# Antibody variants against a bacterial VOC domain-containing protein

Target sequence: MTHGLIHHIEIYVSDLNRTVHFWDWFLRELGYTPFQKWRGGQSWKIEETYLVFMQAEDRFLDIPYHRCRVGLNHLAFHASSREFVDAVTTKLKQKGITILYPDLHPFAGGDNHYAVYFEDPDRIKVELIAP

Starting antibody Fv: VH: QVQLVQSGAEVKKPGSSVKVSCKASGYTFTSHDLHWVRQAPGQGLEWMGIILLMRGLEYYNQRFKGRVTITADESTSTAYMELSSLRSEDTAVYYCARDSDSDQVIAYWGQGTLVTVSS VL: DIVMTQTPLSLSVTPGQPASISCRSSQSLLHYDGNNYLHWYLQKPGQSPQLLIYKASNRASGVPDRFSGSGSGTDFTLKISRVEAEDVGVYYCMQDLHYRDTFGQGTKLEIK

Here is the predicted structure of the unmutated complex.
């Protein structure tokens, strides 16, 4: 066991059913498997790390998430290869998911930074990056 | 045995508030969710909201948004539903209910509390 | 919100005959975990509701095997193979697919 690895992340979302529809596909592409399901929440796990999405209470739904406000900017995930990033990019396009920074893709993060950037249903930015 | 015992019937005036209690016994209080469901005379069941005791979260039927508050006191194993700004159409039997042991579906019901709103 | 529509709203049955109650949801209740989040309740006269069927087809503890549930997605059916006098009451379908539940209008079952 390595000290300091992220054990889990929990994120409130605006519509859990919509979130789960998106993230279940994407996380399974990365090798995550379903972990927990309860009223208002669901998680997926890979090895010892898991990601949790929870339904925000009604009183907090009046102000939507925005990645440029104080808080979460984005989530980044490892890809095994540039070929894997390309395969996922094709599937994202087939699903009608908008690829961010299309003029800079796949180098939007820099010259040696091979990644795809896209949004989840709440416009949380997601990055999949090759070594 | 799982038991949910509710407070007694109440008569209220329009514009006031009511707070119904639901005392739970026979299980670990925080390990299960508690729902509130009402039934107006001669009418069907209407889900009001839920409290997730383990996580401290509450979700409400939007028809009641701003008027219903669900709370709990762990030390007495008691849940509460408060409905404010009462109207005559809020006359109903109010039930608390607990989810099942393994499937998280409403399975255990209190006896119901009649709340009558009349001027 | 997910709207639950029951048909018929009232049903009169000769004892020993079958009964069937339909429930339709405005959205699919099939979760990708393979379960349909649709449940059936019976409220006998003067009593609190009781769970009959959960997740479309599973009988709750103590429920006689003459009760069965079927269906998937948006269309669900509760069947009673032989109606008995103790089966009188109002039957409700209910969904809990995500965090806000909704009930159908109810189907009143009476004996002819």
């Amino acid at each position: 066991m390595t000290h300091g690895l992220i054990h889990h992340i929990e994120i409130y979302v605006s519509d859990l059913n919509r979130t789960v529809h998106f993230w279940d596909w994407f996380l399974r592409e990365l090798g995550y498997t379903p972990f927990q399901k309860w009223r208002g929440g669901q998680s997926w796990k890979i090895e010892e790390t898991y990601l949790v999405f929870m339904q925000a209470e009604d009183r907090f739904l009046d102000i939507p998430y925005h990645r440029c406000r104080v808080g979460l900017n984005h989530l980044a995930f490892h890809a095994s290869s540039r070929e894997f990033v390309d395969a996922v990019t094709t599937k994202l396009k087939q699903k009608g998911i908008t690829i961010l920074y299309p003029d800079l893709h796949p180098f939007a993060g820099g010259d040696n930074h091979y990644a795809v950037y896209f949004e989840d249903p709440d416009r949380i930015k997601v990055e999949l990056i090759a070594p | 045995q799982v038991q949910l015992v509710q407070s007694g019937a109440e008569v209220k005036k329009p514009g006031s508030s009511v707070k119904v209690s639901c005392k739970a016994s026979g299980y670990t209080f925080t390990s299960h969710d508690l729902h509130w469901v009402r039934q107006a005379p001669g009418q069907g069941l209407e889900w009001m909201g839920i409290i997730l005791l383990m996580r401290g979260l509450e979700y409400y039927n939007q028809r009641f948004k701003g008027r219903v508050t669900i709370t709990a006191d762990e030390s007495t194993s008691t849940a509460y539903m408060e409905l404010s700004s009462l109207r005559s159409e809020d006359t109903a039997v109010y039930y608390c209910a607990r989810d099942s042991d393994s499937d998280q579906v409403i399975a255990y019901w209190g006896q119901g509390t009649l709340v009558t709103v009349s001027s | 919100d997910i709207v639950m529509t029951q048909t018929p709203l009232s049903l009169s049955v000769t004892p020993g005959q079958p009964a069937s109650i339909s429930c339709r949801s405005s959205q699919s209740l099939l979760h990708y975990d393979g379960n349909n989040y649709l449940h059936w309740y019976l409220q006998k006269p003067g009593q609190s509701p009781q769970l009959l069927i959960y997740k479309a087809s599973n009988r709750a503890s103590g429920v006689p095997d003459r009760f069965s549930g079927s269906g998937s997605g948006t269309d669900f059916t509760l069947k009673i193979s032989r109606v008995e006098a103790e089966d009188v009451g109002v039957y409700y379908c209910m969904q809990d697919l995500h965090y806000r539940d909704t009930f159908g209008q109810g189907t009143k079952l009476e004996i002819k």

The site spans target strands bearing E10, K37, W38 and Q55, loops bearing R39, E57 and D58, and a helical stretch from L16 to D24. Antibody residues are marked HC (heavy chain) or LC (light chain) and numbered sequentially along each chain; unmarked residues are the target's. All structures and binding changes here come from computation, not measurement.

The best design so far is the incumbent. Each variant is made from it, and replacements carry forward only if the variant takes its place.

## 1. LC 98

Problem: LC H98, in CDR-L3, rests against N17. What does H to W at position 98 do?

Solution: The modelled interface improves, and this variant becomes the incumbent. LC W98 reaches V20 as well as N17, although HC R55 loses its salt bridge to E10. The larger ring probably buries more of the helix surface.

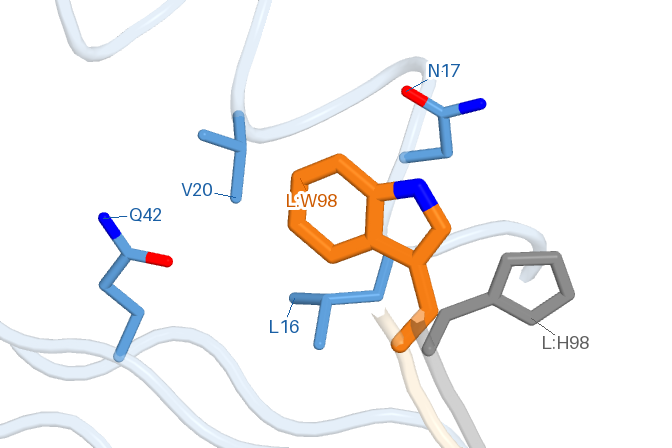
H to W at LC position 98, old side chain gray and new orange, with target residues L16, N17, V20 and Q42 in blue. Throughout, dashed lines are the polar contacts of just the one model drawn; the text counts only contacts that most of the models share.

## 2. HC 52 and 104

Problem: HC L52 (CDR-H2) lies against R39, while HC Q104 (CDR-H3) grazes K37, W38 and R39. What follows from L to W at position 52 with Q to F at position 104?

Solution: Predicted binding is far weaker, and no reliable pose emerges. The added rings may crowd R39, but neither can be blamed individually.

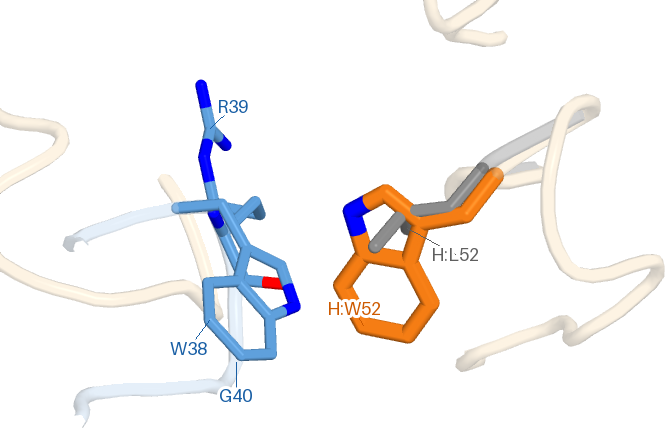
L to W at HC position 52, overlaid on the incumbent's pose near W38, R39 and G40.

## 3. HC 59 and LC 99

Problem: HC Y59 (CDR-H2) contacts G40, Q55 and E57 and hydrogen-bonds to the Q55 backbone. LC Y99 (CDR-L3) also touches Q55. What about Y to D at HC position 59 with Y to N at LC position 99?

Solution: The pair is computed to be highly unfavorable, leaving the pose uncertain. Losing aromatic cover around Q55 is a plausible cause, as is adding an acid near E57.

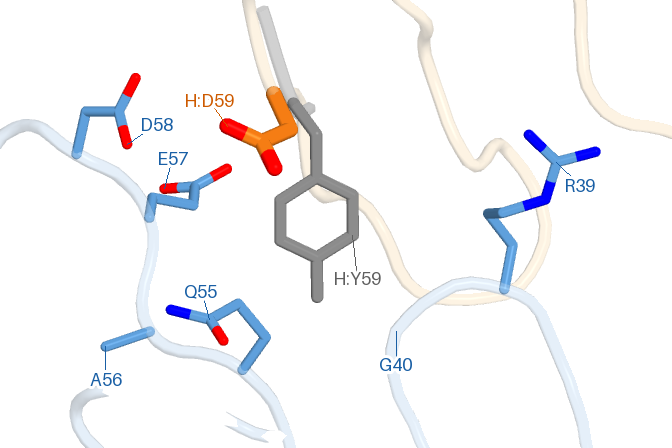
Y to D at HC position 59, superimposed on the incumbent's pose beside G40, Q55 and E57.

## 4. HC 55 and 57

Problem: In CDR-H2, HC R55 leans on W38, and HC L57 on Y12 and E57. How does R to F at position 55 fare with L to S at position 57?

Solution: The modelled interface deteriorates. HC F55 still meets W38, but HC S57 only brushes E57. Lost leucine packing or lost positive charge near E10 could be responsible.

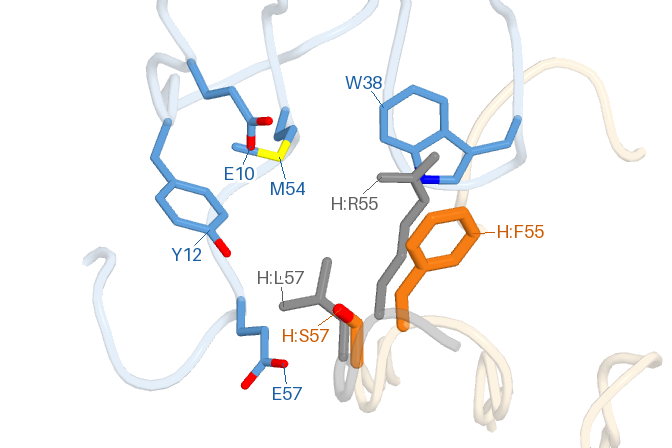
R to F at HC position 55 and L to S at HC position 57, with E10, Y12, W38 and E57.

## 5. LC 32

Problem: LC Y32 (CDR-L1) sits against V20 and D24. What is the effect of Y to K at position 32?

Solution: The variant is predicted to bind more weakly, in a different pose. LC K32 forms a salt bridge with E10, makes a backbone hydrogen bond with Q36 and touches W38. These contacts apparently do not repay leaving the helix.

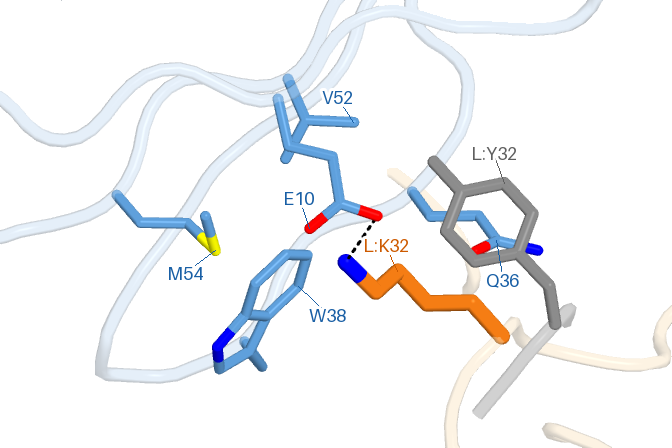
Y to K at LC position 32, with the incumbent overlaid on the new pose near E10, Q36 and W38.

## 6. LC 32 and 99

Problem: LC Y32 touches V20 and D24, and LC Y99 touches Q55. What if Y to K at position 32 accompanies Y to Q at position 99?

Solution: Predicted binding falls sharply, with no dependable pose. Since lysine alone costs less, the LC Y99 ring probably matters too.

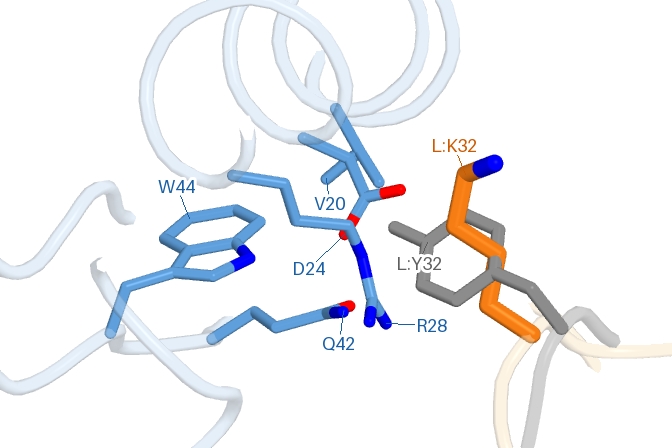
Y to K at LC position 32, placed on the incumbent's pose near V20, D24 and Q42.

## 7. HC 58 and LC 32

Problem: HC E58 (CDR-H2) makes a backbone hydrogen bond with E57, their negative charges close together. LC Y32 contacts V20 and D24. What comes of E to T at HC position 58 with Y to V at LC position 32?

Solution: Tighter binding is predicted, making this the incumbent. HC T58 keeps the backbone bond and adds a hydrogen bond to E57, while LC V32 touches D24. HC R55 regains its salt bridge to E10, and LC Y37 hydrogen-bonds to K37. Relief of charge repulsion is a likely contributor, though neither replacement is tested alone.

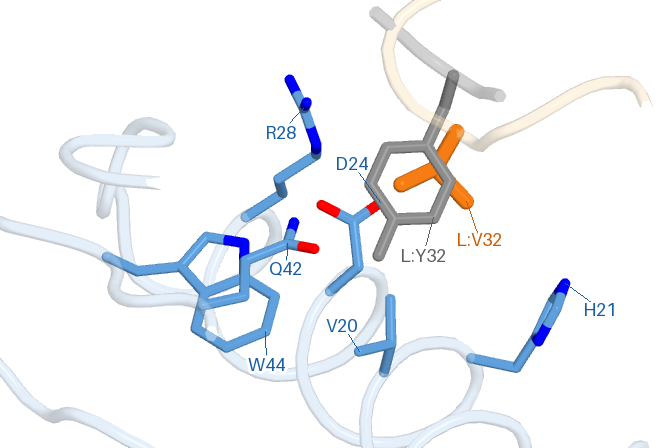
Y to V at LC position 32, with V20, H21 and D24.

## 8. LC 96

Problem: LC D96 (CDR-L3) now hardly reaches R39. What does D to G at position 96 change?

Solution: The replacement is computed to be favorable and joins the incumbent. Glycine also scarcely meets R39, but that arginine gains a hydrogen bond with HC H35 and a salt bridge with HC D99. Removing the aspartate may let R39 settle against the heavy chain.

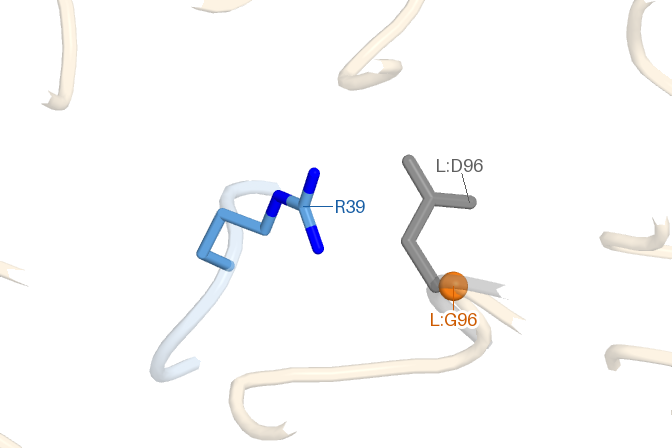
D to G at LC position 96, beside R39.

## 9. HC 50

Problem: HC I50 (CDR-H2) flanks R39. How does I to F at position 50 fare?

Solution: The modelled interface deteriorates greatly. HC F50 still contacts R39, but HC L52 loses touch with R39, and HC R55 with W38. The ring seems to displace its neighbors.

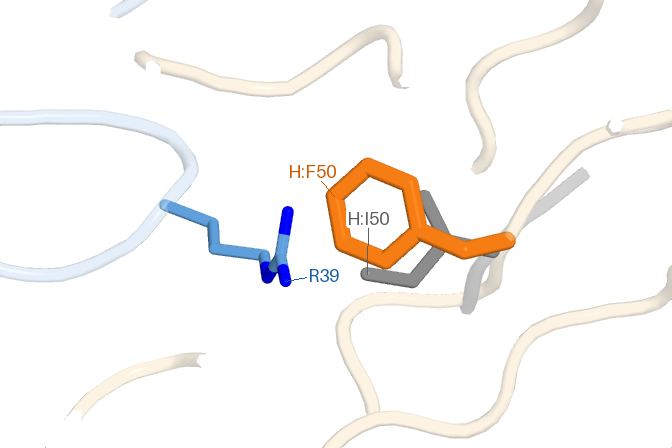
I to F at HC position 50, next to R39.

## 10. HC 104

Problem: HC Q104 now lies against W38 and R39, with backbone-mediated hydrogen bonds to K37 and R39. What does Q to S at position 104 do?

Solution: Predicted binding is about the same, so the incumbent stays. Serine retains only packing against R39, suggesting that glutamine's other contacts add little.

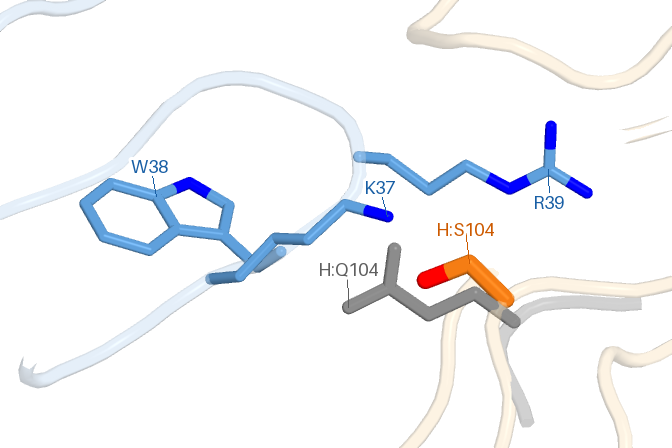
Q to S at HC position 104, with K37, W38 and R39.

## 11. HC 99

Problem: HC D99 (CDR-H3) forms a salt bridge with R39. What follows from D to W at position 99?

Solution: Weaker binding is predicted. Tryptophan lies against R39, but the salt bridge is gone, and HC H35 and HC L52 lose their hold on that arginine. Bulk appears a poor substitute for complementary charge.

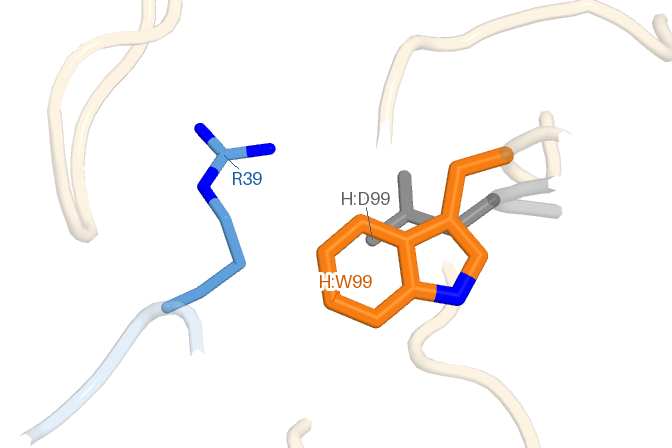
D to W at HC position 99, beside R39.

## 12. HC 104 and LC 96

Problem: HC Q104 engages K37, W38 and R39, while LC G96 skims R39. What about Q to D at HC position 104 with G to D at LC position 96?

Solution: The combination is computed to be unfavorable. Neither aspartate makes much contact, and R39 loses its bonds to HC H35 and HC D99. This reverses the gains of variant 8, implicating LC D96, although HC D104 may contribute.

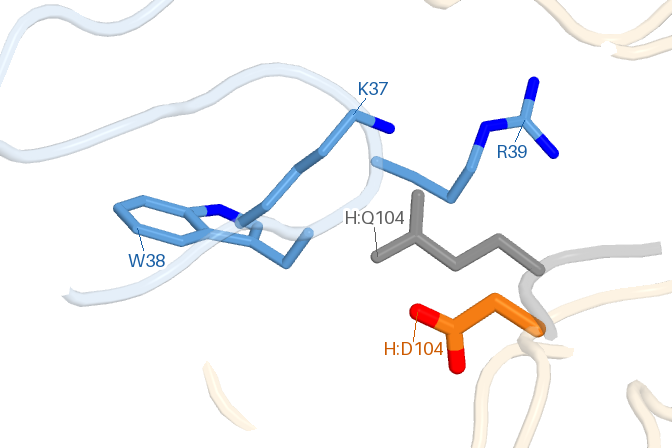
Q to D at HC position 104, near K37, W38 and R39.

## 13. HC 59

Problem: HC Y59 lies across Q55 and E57 and hydrogen-bonds to the Q55 backbone. What is the effect of Y to Q at position 59?

Solution: The modelled interface deteriorates. Glutamine touches E57 but not Q55, and HC L57 and HC T58 lose their E57 contacts. The ring probably braces this stretch of CDR-H2.

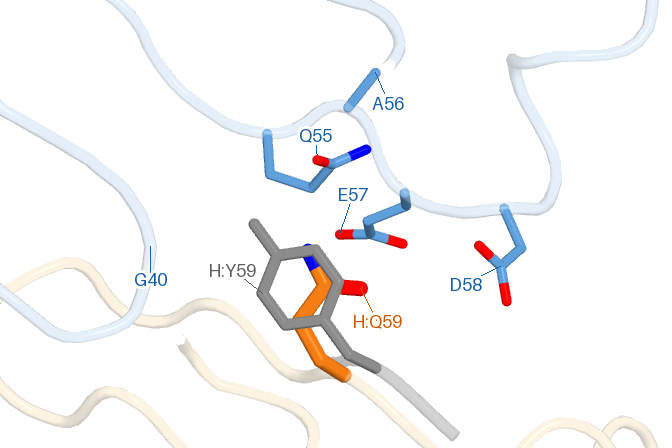
Y to Q at HC position 59, with Q55, E57 and D58.

## 14. HC 104

Problem: HC Q104 hydrogen-bonds to the K37 backbone and contacts W38 and R39. What does Q to E at position 104 bring?

Solution: Computed binding is essentially unchanged, and the incumbent remains. Glutamate keeps the R39 contacts and forms a salt bridge with K37. The cost of stripping water from the charges may cancel their attraction.

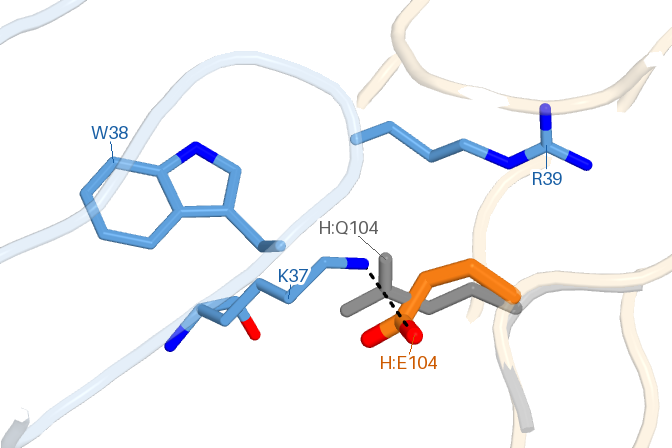
Q to E at HC position 104, alongside K37, W38 and R39.

## 15. LC 100

Problem: LC R100 (CDR-L3) forms a salt bridge with D58. How does R to P at position 100 fare?

Solution: The variant is predicted to bind much more weakly. Proline makes no lasting target contact, and R39 loses bonds to HC H35, HC D99 and HC Q104. Besides removing a charge pair, proline may reshape the loop.

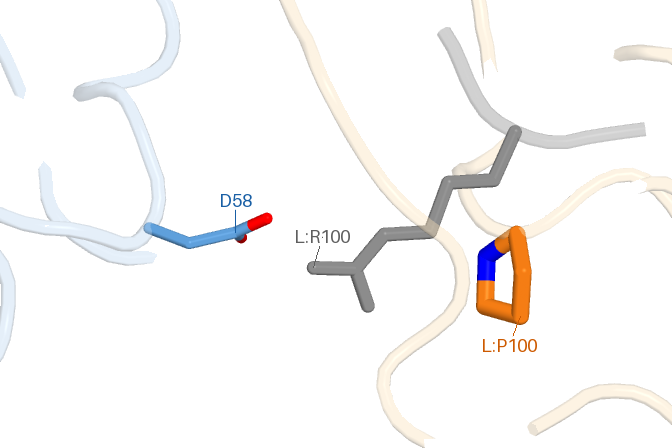
R to P at LC position 100, with D58.

## 16. LC 98

Problem: LC W98 now contacts L16, N17, V20, K37 and G41, hydrogen-bonds to N17 and makes a backbone hydrogen bond with R39. What does W to Q at position 98 do?

Solution: Predicted binding weakens. Glutamine reaches only L16 and N17, and R39 loses hydrogen bonds to HC H35 and LC Y99. A slim polar side chain apparently cannot cover the surface that tryptophan does.

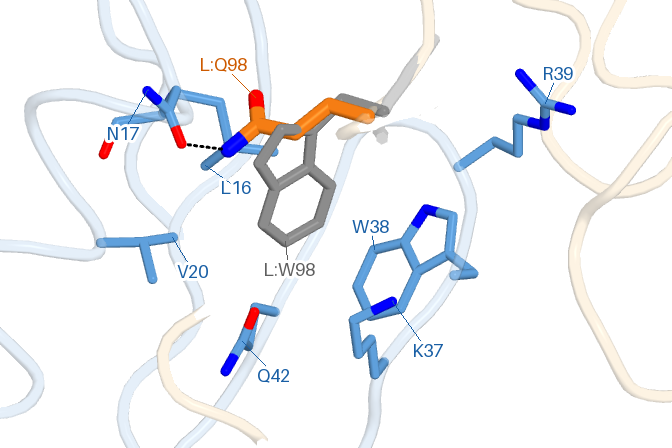
W to Q at LC position 98, with L16, N17, V20, K37 and R39.

## The best design and what the target wants

Variant 8 is the best overall and is predicted to bind far more tightly than the start. It carries E to T at HC position 58, Y to V at LC position 32, D to G at LC position 96 and H to W at LC position 98.

Its sequence: VH: QVQLVQSGAEVKKPGSSVKVSCKASGYTFTSHDLHWVRQAPGQGLEWMGIILLMRGLTYYNQRFKGRVTITADESTSTAYMELSSLRSEDTAVYYCARDSDSDQVIAYWGQGTLVTVSS VL: DIVMTQTPLSLSVTPGQPASISCRSSQSLLHVDGNNYLHWYLQKPGQSPQLLIYKASNRASGVPDRFSGSGSGTDFTLKISRVEAEDVGVYYCMQGLWYRDTFGQGTKLEIK

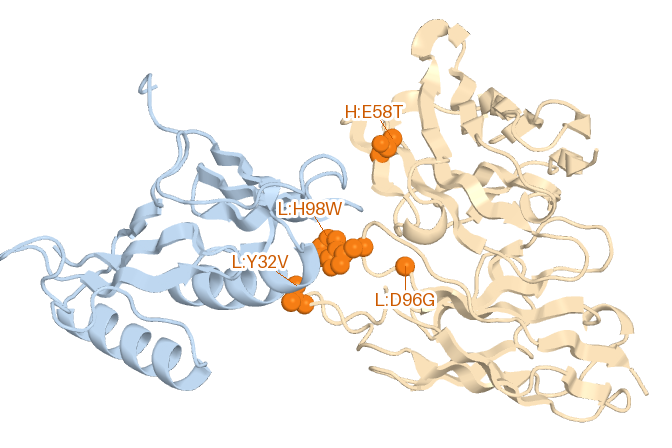
The whole final complex, target pale blue and antibody pale orange, with side chains that differ from the start as orange spheres.

The predictions favor a snug pocket for R39: aliphatic walls at HC I50 and HC L52, acids at HC D99 and LC D101, a hydrogen-bond partner at HC H35, and room left by LC G96. Around it, they favor a broad aromatic at LC 98 against the helix, tyrosines at HC 59 and probably LC 99 beside Q55, and arginine at LC 100 facing D58. Neutral HC T58 and compact LC V32 are supported as a pair, while HC 104 accepts glutamine, serine or glutamate.

They argue against bulky rings in the R39 pocket, lysine at LC 32, proline at LC 100 and, more tentatively, acids near E57.